Target, a bacterial type II toxin-antitoxin system RelE/ParE family toxin: MPKADPNQRPTAAKHKARRRSYRIELKPSAERDLAGLERRDLLRVARKIDGLADDPRPAGAEKLSGEDDLWRIRAGDFRIIYTIRDDVLLVLVVRVGHRREVYRKR

Starting nanobody, numbered sequentially rather than by an antibody scheme: EVQLVESGGGLVQPGGSLRLSCAASRLVLQLHSMYWVRQAPGKGLEWVSEISALGGDTKYPDSVKGRFTISRDNAKNTLYLQMNSLRPEDTAVYYCAAADEWGPEEITESDLLYRGQGTLVTVSS

Predicted complex (target, then binder):
């Protein structure tokens, strides 16, 4: 049982450097999707989106097949579809929708 | 983690104007209800403006309505408070804040999820 390693790396490394943050933007399509959510659902989705600034590929994120370099992550019953631009540290949220309704888009 | 950093405070004469800024990191301002709150010496917190998530509806108490304007620049992830026709009673430390949920009419310090360190505004002749 490793005592010197309690699920946490050296103290400083666990808090992440504050300079490695992605900027998050929303496409108009995502803005419209979010405007339709009840407040509780919006808060849940917003917290998940906020977290992408620290880690754009968190556990549970799935890269979608196809040529658009789209990613998906879940927030409760909702899915968040986004792209990652590592070269400019940008996450662009493209769509948000209920998991049963998100697999169709324009 | 979440950081809110206010700036733009200073000393101004009555009738003057100031614009406060709040730069946010690790919090997408567009997705949250954002507030300017202030604390005058020896007093409790007083909200002075609110901008709603997404659509950006704004609200003000009567004490500042018509003089203060909250706004948000989504591309810069920055919140602003334009203060015009300043009065000595506007003297306070001003904070940018996010709340998880509002009650119907009142805000208390326990309602705030995040708050910056504040910027001092002094209105004095």
């Amino acid at each position: 049982m490793p005592k010197a390693d309690p699920n946490q790396r050296p103290t400083a490394a666990k808090h992440k450097a504050r300079r490695r943050s992605y900027r998050i933007e929303l496409k108009p399509s995502a803005e419209r999707d979010l405007a339709g959510l009840e407040r509780r659902d919006l808060l849940r989705v917003a917290r998940k989106i906020d977290g992408l600034a620290d880690d754009p590929r968190p556990a549970g994120a799935e890269k979608l097949s196809g040529e658009d370099d789209l990613w998906r992550i879940r927030a409760g019953d909702f899915r968040i579809i986004y792209t990652i631009r590592d070269d400019v540290l940008l996450v662009l949220v493209v769509r948000v929708g209920h998991r049963r309704e998100v697999y169709r888009k324009r | 983690e979440v950081q809110l950093v206010e700036s733009g405070g200073g000393l101004v004469q009555p009738g003057g104007s100031l614009r406060l800024s709040c730069a946010a990191s690790r919090l997408v301002l567009q997705l949250h209800s954002m507030y300017w709150v202030r604390q005058a010496p020896g007093k409790g917190l007083e909200w002075v403006s609110e901008i709603s998530a997404l659509g950006g509806d704004t609200k003000y108490p009567d004490s500042v309505k018509g003089r203060f304007t909250i706004s948000r620049d989504n591309a810069k992830n920055t919140l602003y408070l334009q203060m015009n026709s300043l009065r000595p009673e506007d003297t306070a430390v001003y904070y940018c804040a996010a709340a998880d949920e509002w009650g119907p009419e009142e805000i208390t310090e326990s309602d705030l999820l995040y708050r910056g360190q504040g910027t001092l505004v002094t209105v004095s002749s």

All structures were computer models, and the effects on binding were predicted from them, not measured.

## Mutant 1: A53->P

The binder's A53, in CDR2, only grazed target L42. Proline was predicted to strengthen binding. Its ring rested against L42, probably covering more of that hydrophobic side chain than a methyl group could. This mutant became the working design, the parent and point of comparison for later mutants until one outperformed it.

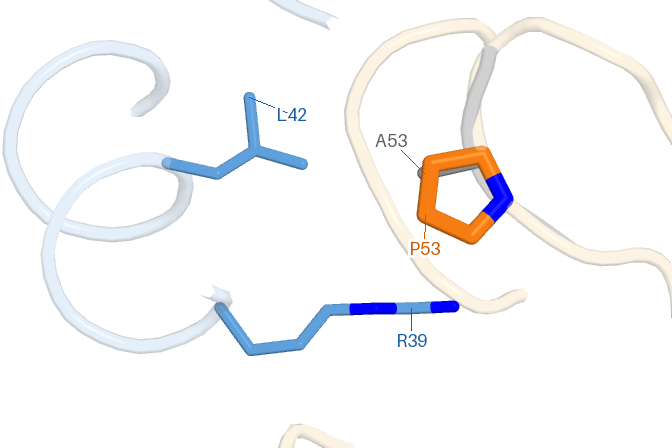
A53->P near target R39 and L42, with the old side chain gray, the new one orange and target residues blue. Dashes in these pictures mark polar contacts in a single prediction; some don't hold up in repeat predictions, and the text doesn't count them.

## Mutant 2: V28->K

In CDR1, V28 lay against target I24 and hydrogen-bonded through its backbone to target D50. Lysine brought a large predicted loss. The binder could not be placed reliably, perhaps because a long, charged side chain suited the nonpolar contact with I24 poorly.

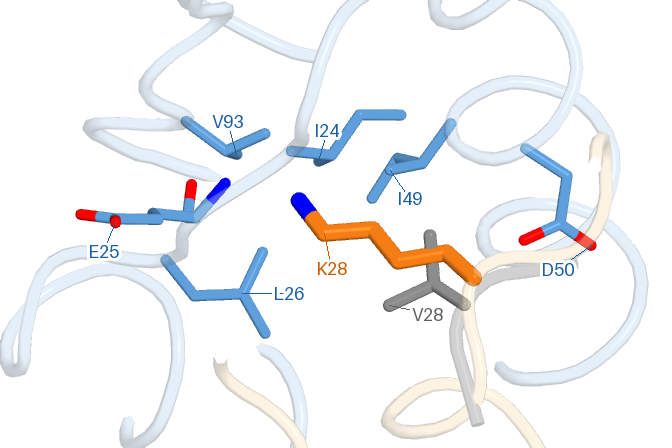
V28->K overlaid on the earlier pose, with target I24, E25, L26, I49, D50 and V93.

## Mutant 3: V28->I/P53->T/L113->V

Binder V28 touched target I24 and D50, binder P53 met target L42, and L113 in CDR3 had no lasting contact. The combination strongly underperformed in silico. No dependable binding geometry emerged, and the loss could not be assigned to any one change.

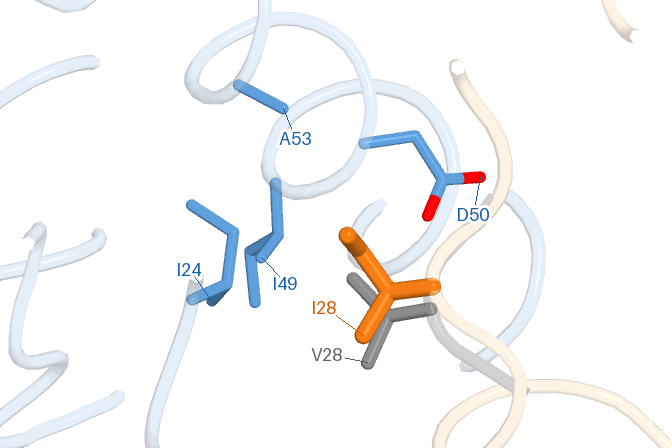
V28->I with target I24, I49, D50 and A53.

## Mutant 4: H32->Y

H32 in CDR1 sat against target D50 and hydrogen-bonded to it. Tyrosine was predicted to destabilize the complex severely. Its contacts remained uncertain, but the longer phenol side chain may have fitted poorly where the compact imidazole had reached the carboxylate.

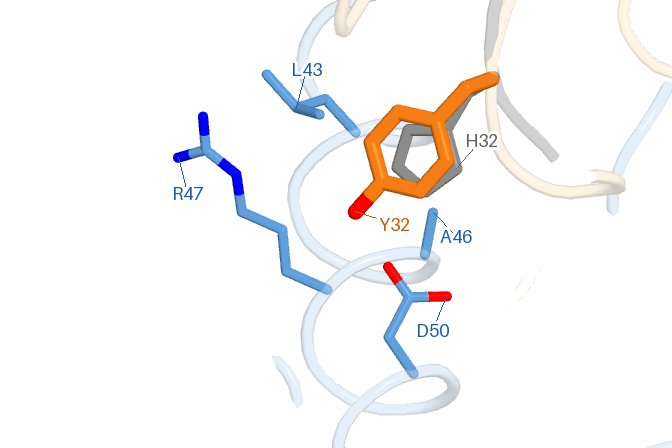
H32->Y placed on the earlier pose, beside target L43, A46, R47 and D50.

## Mutant 5: R26->L

The binder's R26, in CDR1, leaned on target D54 and formed a salt bridge with it. The change to leucine was predicted to be very harmful. Modelling gave no trustworthy arrangement of the two chains. Leucine cannot pair with a carboxylate, so the missing salt bridge was a likely cause.

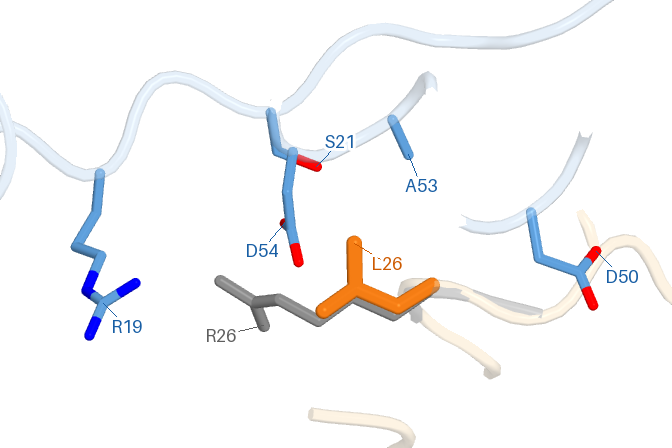
R26->L overlaid on the earlier pose, with target R19, S21, D50, A53 and D54.

## Mutant 6: L27->F

L27 in CDR1 made only glancing contact with target D50. Phenylalanine underperformed in silico, though less severely than the preceding mutant. The binder's placement was uncertain, and the marginal original contact did not explain the loss.

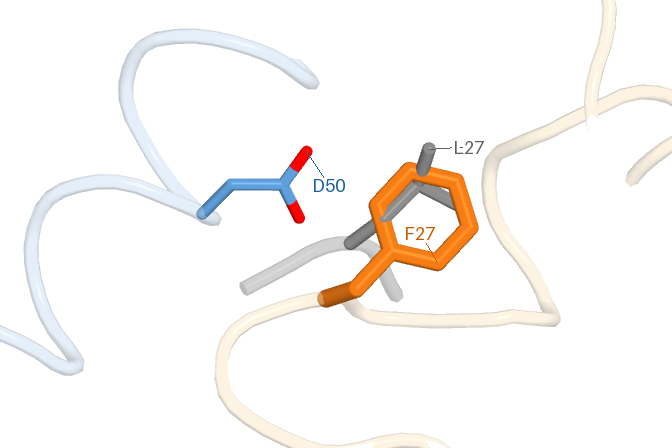
L27->F beside target D50.

## Mutant 7: L31->H

The CDR1 residue L31 nestled against target L26, A46 and I49, a hydrophobic patch spanning a strand and a helix. Histidine was predicted to weaken binding greatly. No reliable model of the complex resulted. A polar ring was probably a poor match for side chains that offered it no hydrogen bonds.

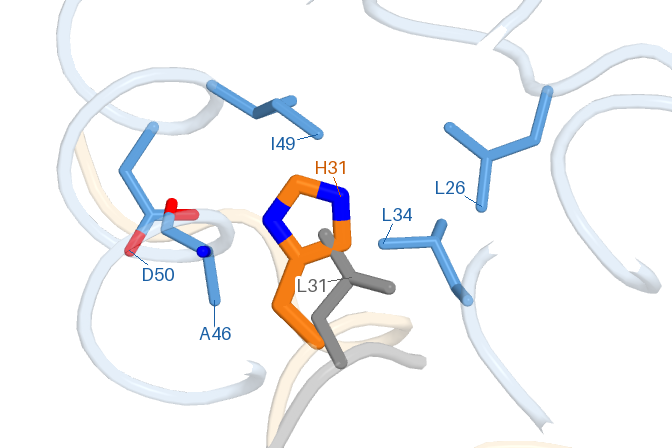
L31->H set on the earlier pose, among target L26, L34, A46, I49 and D50.

## Mutant 8: L27->P/L31->W/L54->F

Binder L27 brushed target D50, and binder L31 covered target L26, A46 and I49. In CDR2, L54 lay on target L34, A35 and L42. Together the changes gave a large predicted loss, with no settled binding geometry. The aromatic rings may have crowded their patches, or proline may have distorted CDR1, but these effects were not separated.

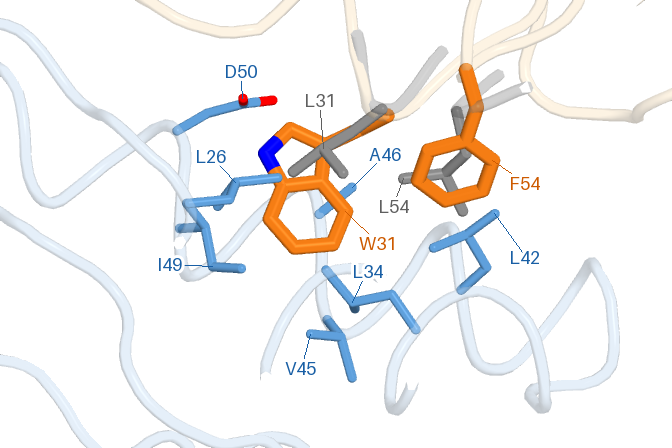
L31->W and L54->F overlaid on the earlier pose, with target L26, L34, L42, V45, A46, I49 and D50.

## Mutant 9: D100->Y

D100 in CDR3 had formed a salt bridge with target R47 in the starting model, but in the working design it only skimmed target R39 and L43. Tyrosine outperformed it in silico by a wide margin. The new residue packed against L43, suggesting that covering this hydrophobic side chain was worth more than a loosely engaged charge. Y100 joined P53 in the working design.

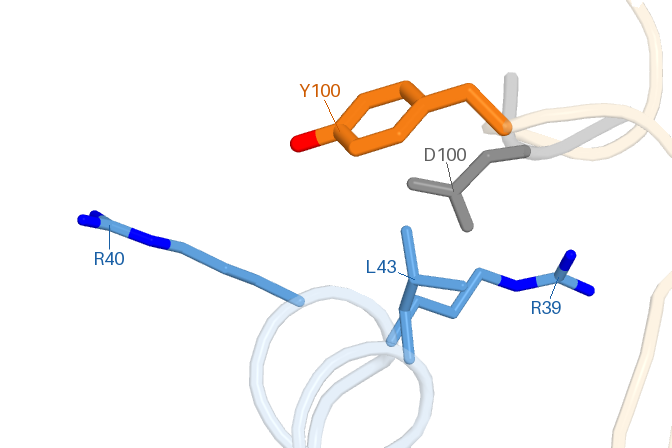
D100->Y with target R39, R40 and L43.

## Mutant 10: R26->D

Binder R26 still held its salt bridge to target D54. Aspartate was predicted to weaken binding sharply. Its position could not be established, but it presumably turned attraction into repulsion. Together with the leucine result, this pointed to a need for a long, positive side chain here.

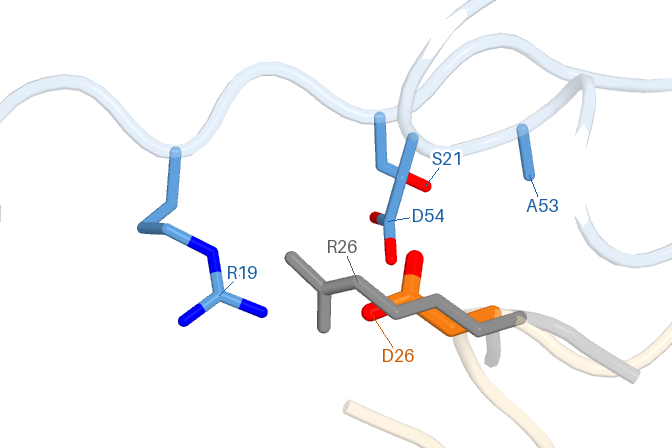
R26->D placed on the earlier pose, near target R19, S21, A53 and D54.

## Mutant 11: H32->Y

This change was repeated with Y100 present, where binder H32 still hydrogen-bonded to target D50. The result was again a predicted loss, though a milder one. Tyrosine kept a hydrogen bond to D50 and packed against target L43, A46 and D50. However, binder Q30 lost its hydrogen bond to target E31, and binder L31 came away from target L26. Fitting the larger ring apparently displaced its CDR1 neighbours.

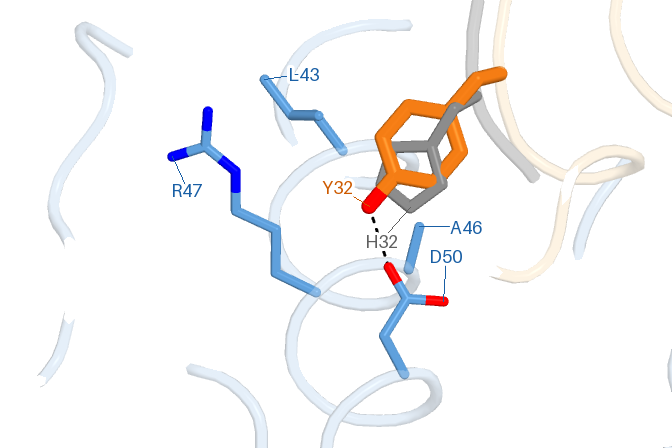
H32->Y with target L43, A46, R47 and D50.

## Mutant 12: L31->W

Binder L31, seated on target L26, A46 and I49, was now changed to tryptophan on its own. This was predicted to be highly destabilizing to the complex. The chains adopted no dependable arrangement, and the indole was probably too bulky for the site.

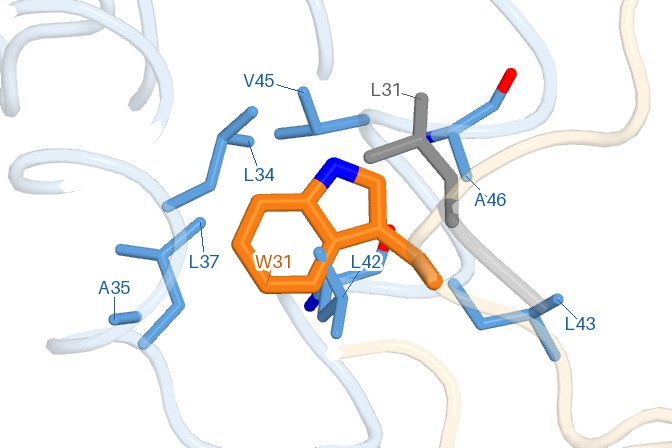
L31->W overlaid on the earlier pose, with target L34, A35, L37, L42, L43, V45 and A46.

## Mutant 13: L31->V

Valine shortened the binder side chain that met target L26, A46 and I49. The mutant underperformed heavily in silico and could not be placed with confidence. Valine branches closer to the backbone and may have failed to span the patch, implying that shape mattered as well as hydrophobicity.

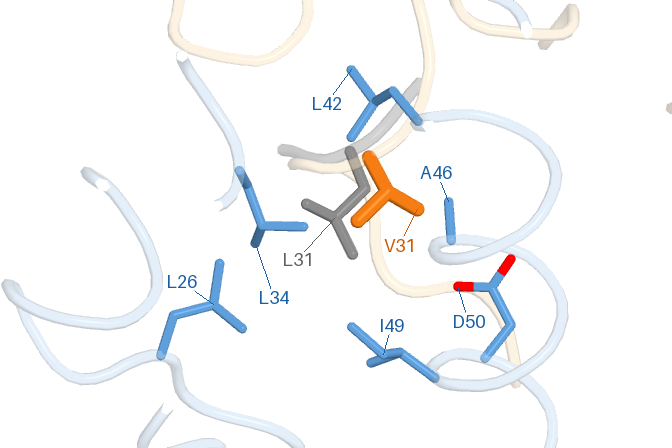
L31->V set on the earlier pose, among target L26, L34, L42, A46, I49 and D50.

## Mutant 14: S52->K/W102->D/G103->D

W102 in CDR3 rested on target R39, while S52 in CDR2 and G103 in CDR3 had no persistent target contact. The three changes were predicted to be helpful. Binder D102 stayed against R39, and K52 and D103 remained unengaged. A more acidic CDR3 may have suited this arginine-rich part of the target, but no new salt bridge appeared and no change was tested alone. All three entered the working design.

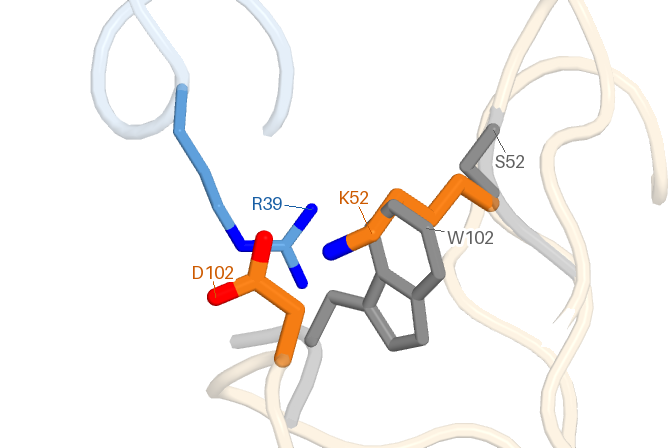
W102->D and S52->K with target R39.

## Mutant 15: H32->F

Binder H32 was both packed against and hydrogen-bonded to target D50. With phenylalanine, the predicted loss was large. No reliable contacts could be read from the model. The ring has no polar group for the carboxylate, so it probably gave up the hydrogen bond while adding bulk.

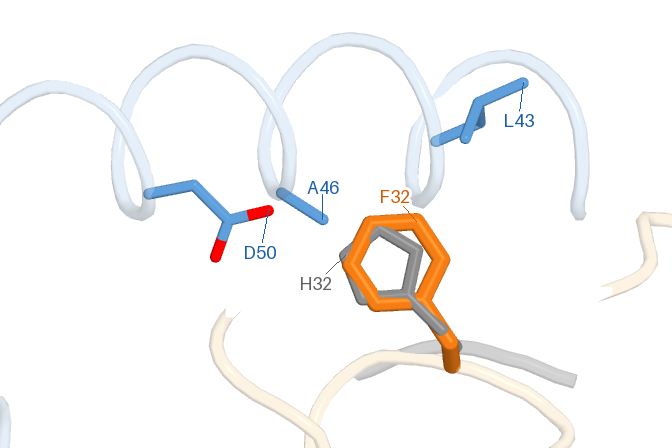
H32->F beside target L43, A46 and D50.

## Mutant 16: L27->R/Y100->Q/L113->Y

In the working design, Y100 now made a backbone hydrogen bond to target R39, while binder L27 and L113 lightly touched target D50 and R47, respectively. The set was predicted to be very harmful. The binding geometry was left unresolved, so the contacts could not show which change was responsible.

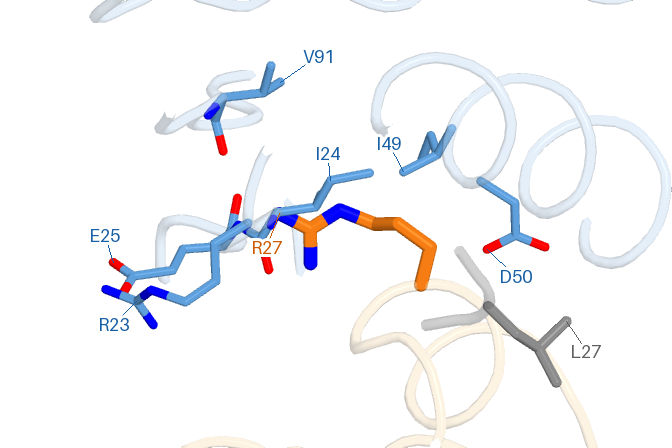
L27->R overlaid on the earlier pose, with target R23, I24, E25, I49, D50 and V91.

## Mutant 17: H32->K

Lysine replaced the binder histidine that lay against target D50 and hydrogen-bonded to it. The change was predicted to weaken binding substantially, even though K32 formed a salt bridge with D50. Taken with the tyrosine and phenylalanine results, this suggested that the site favored a compact, polar ring, and that opposite charge alone was no substitute.

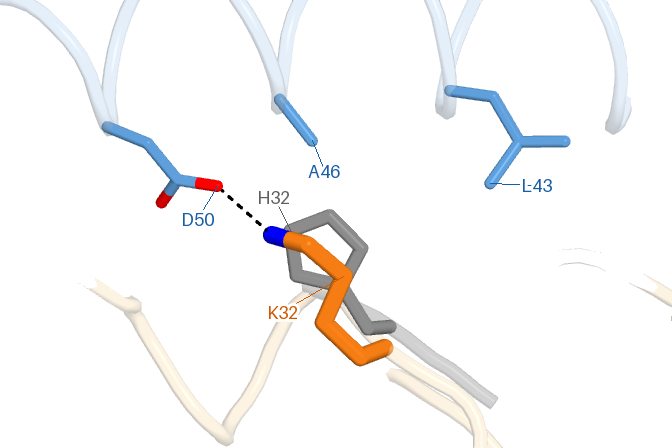
H32->K with target L43, A46 and D50.

## Mutant 18: L31->V/Y100->F/D102->Q

Binder L31 contacted target L26, A46 and I49. Binder Y100 and D102 both met target R39, by a backbone hydrogen bond and by packing, respectively. In silico, this mutant greatly underperformed the working design. V31 reached only target A46, F100 lay on target L43, and Q102 had no stable contact, while binder E101 moved against R39. The reduced packing at position 31 echoed the loss from valine alone, though the other changes may have contributed.

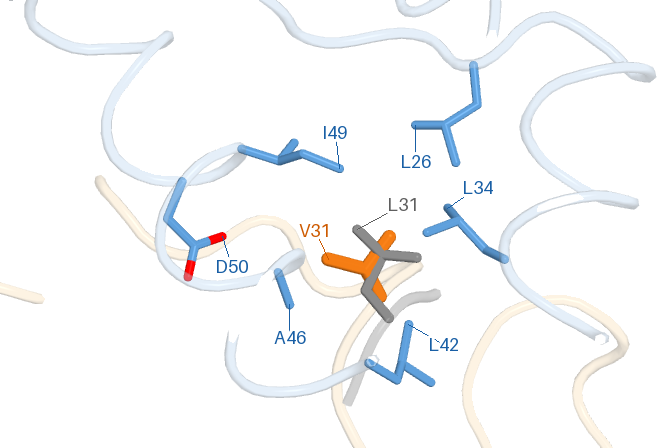
L31->V among target L26, L34, L42, A46, I49 and D50.

## Mutant 19: V28->E

Binder V28 still sat on target I24, with its backbone bonded to target D50. Glutamate was predicted to destabilize the complex markedly. Both contacts survived, but binder Q30 lost its hydrogen bond to target E31, and binder L31 no longer reached target L26. A carboxylate near nonpolar I24 and acidic D50 may have shifted the loop. As with lysine, charge seemed unwelcome here.

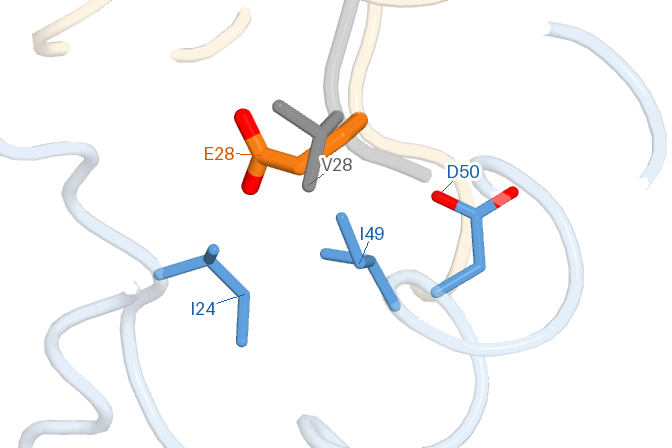
V28->E with target I24, I49 and D50.

## The resulting design and the target's preferences

Mutant 14 was the best overall, carrying S52->K/A53->P/D100->Y/W102->D/G103->D relative to the start. It far outperformed the starting nanobody in silico, and its interface was modelled with confidence.

Final sequence: EVQLVESGGGLVQPGGSLRLSCAASRLVLQLHSMYWVRQAPGKGLEWVSEIKPLGGDTKYPDSVKGRFTISRDNAKNTLYLQMNSLRPEDTAVYYCAAAYEDDPEEITESDLLYRGQGTLVTVSS

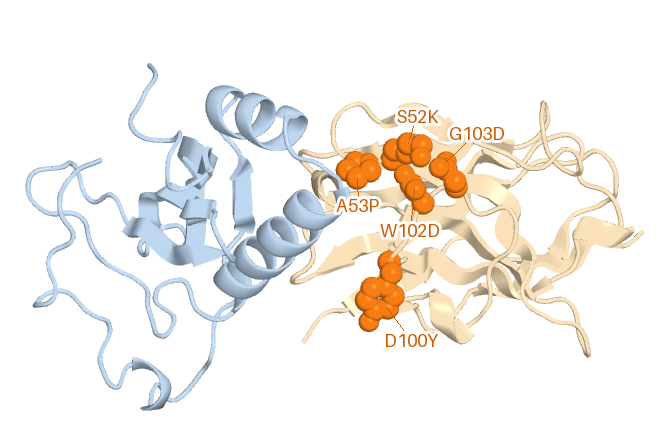
The whole final complex, with the target pale blue, the binder pale orange and side chains that differ from the start as orange spheres.

The predictions favored leaving CDR1 intact: a positive R26 for target D54, a small nonpolar V28 for target I24, leucine at 31 for target L26, A46 and I49, and histidine at 32 for target D50. Binder Q30 was never varied, but its hydrogen bond to target E31 disappeared in two predicted losses.

In CDR2, the models favored nonpolar packing, with P53 on target L42. The neighbouring L54 covered target L34, A35 and L42, although it was never changed alone. In CDR3, they preferred tyrosine to aspartate at 100, near target L43 and R39. That arginine was ultimately engaged by binder S33, Y100 and D102. Binder K52, D102 and D103 were supported only as a group.

The predictions argued against removing or reversing the charge at binder position 26, placing phenylalanine at 27, adding either charge at 28, making 31 larger, smaller or polar, and replacing H32 with a bigger ring or lysine. A new local contact was not enough for a predicted gain when neighbouring CDR1 contacts were lost.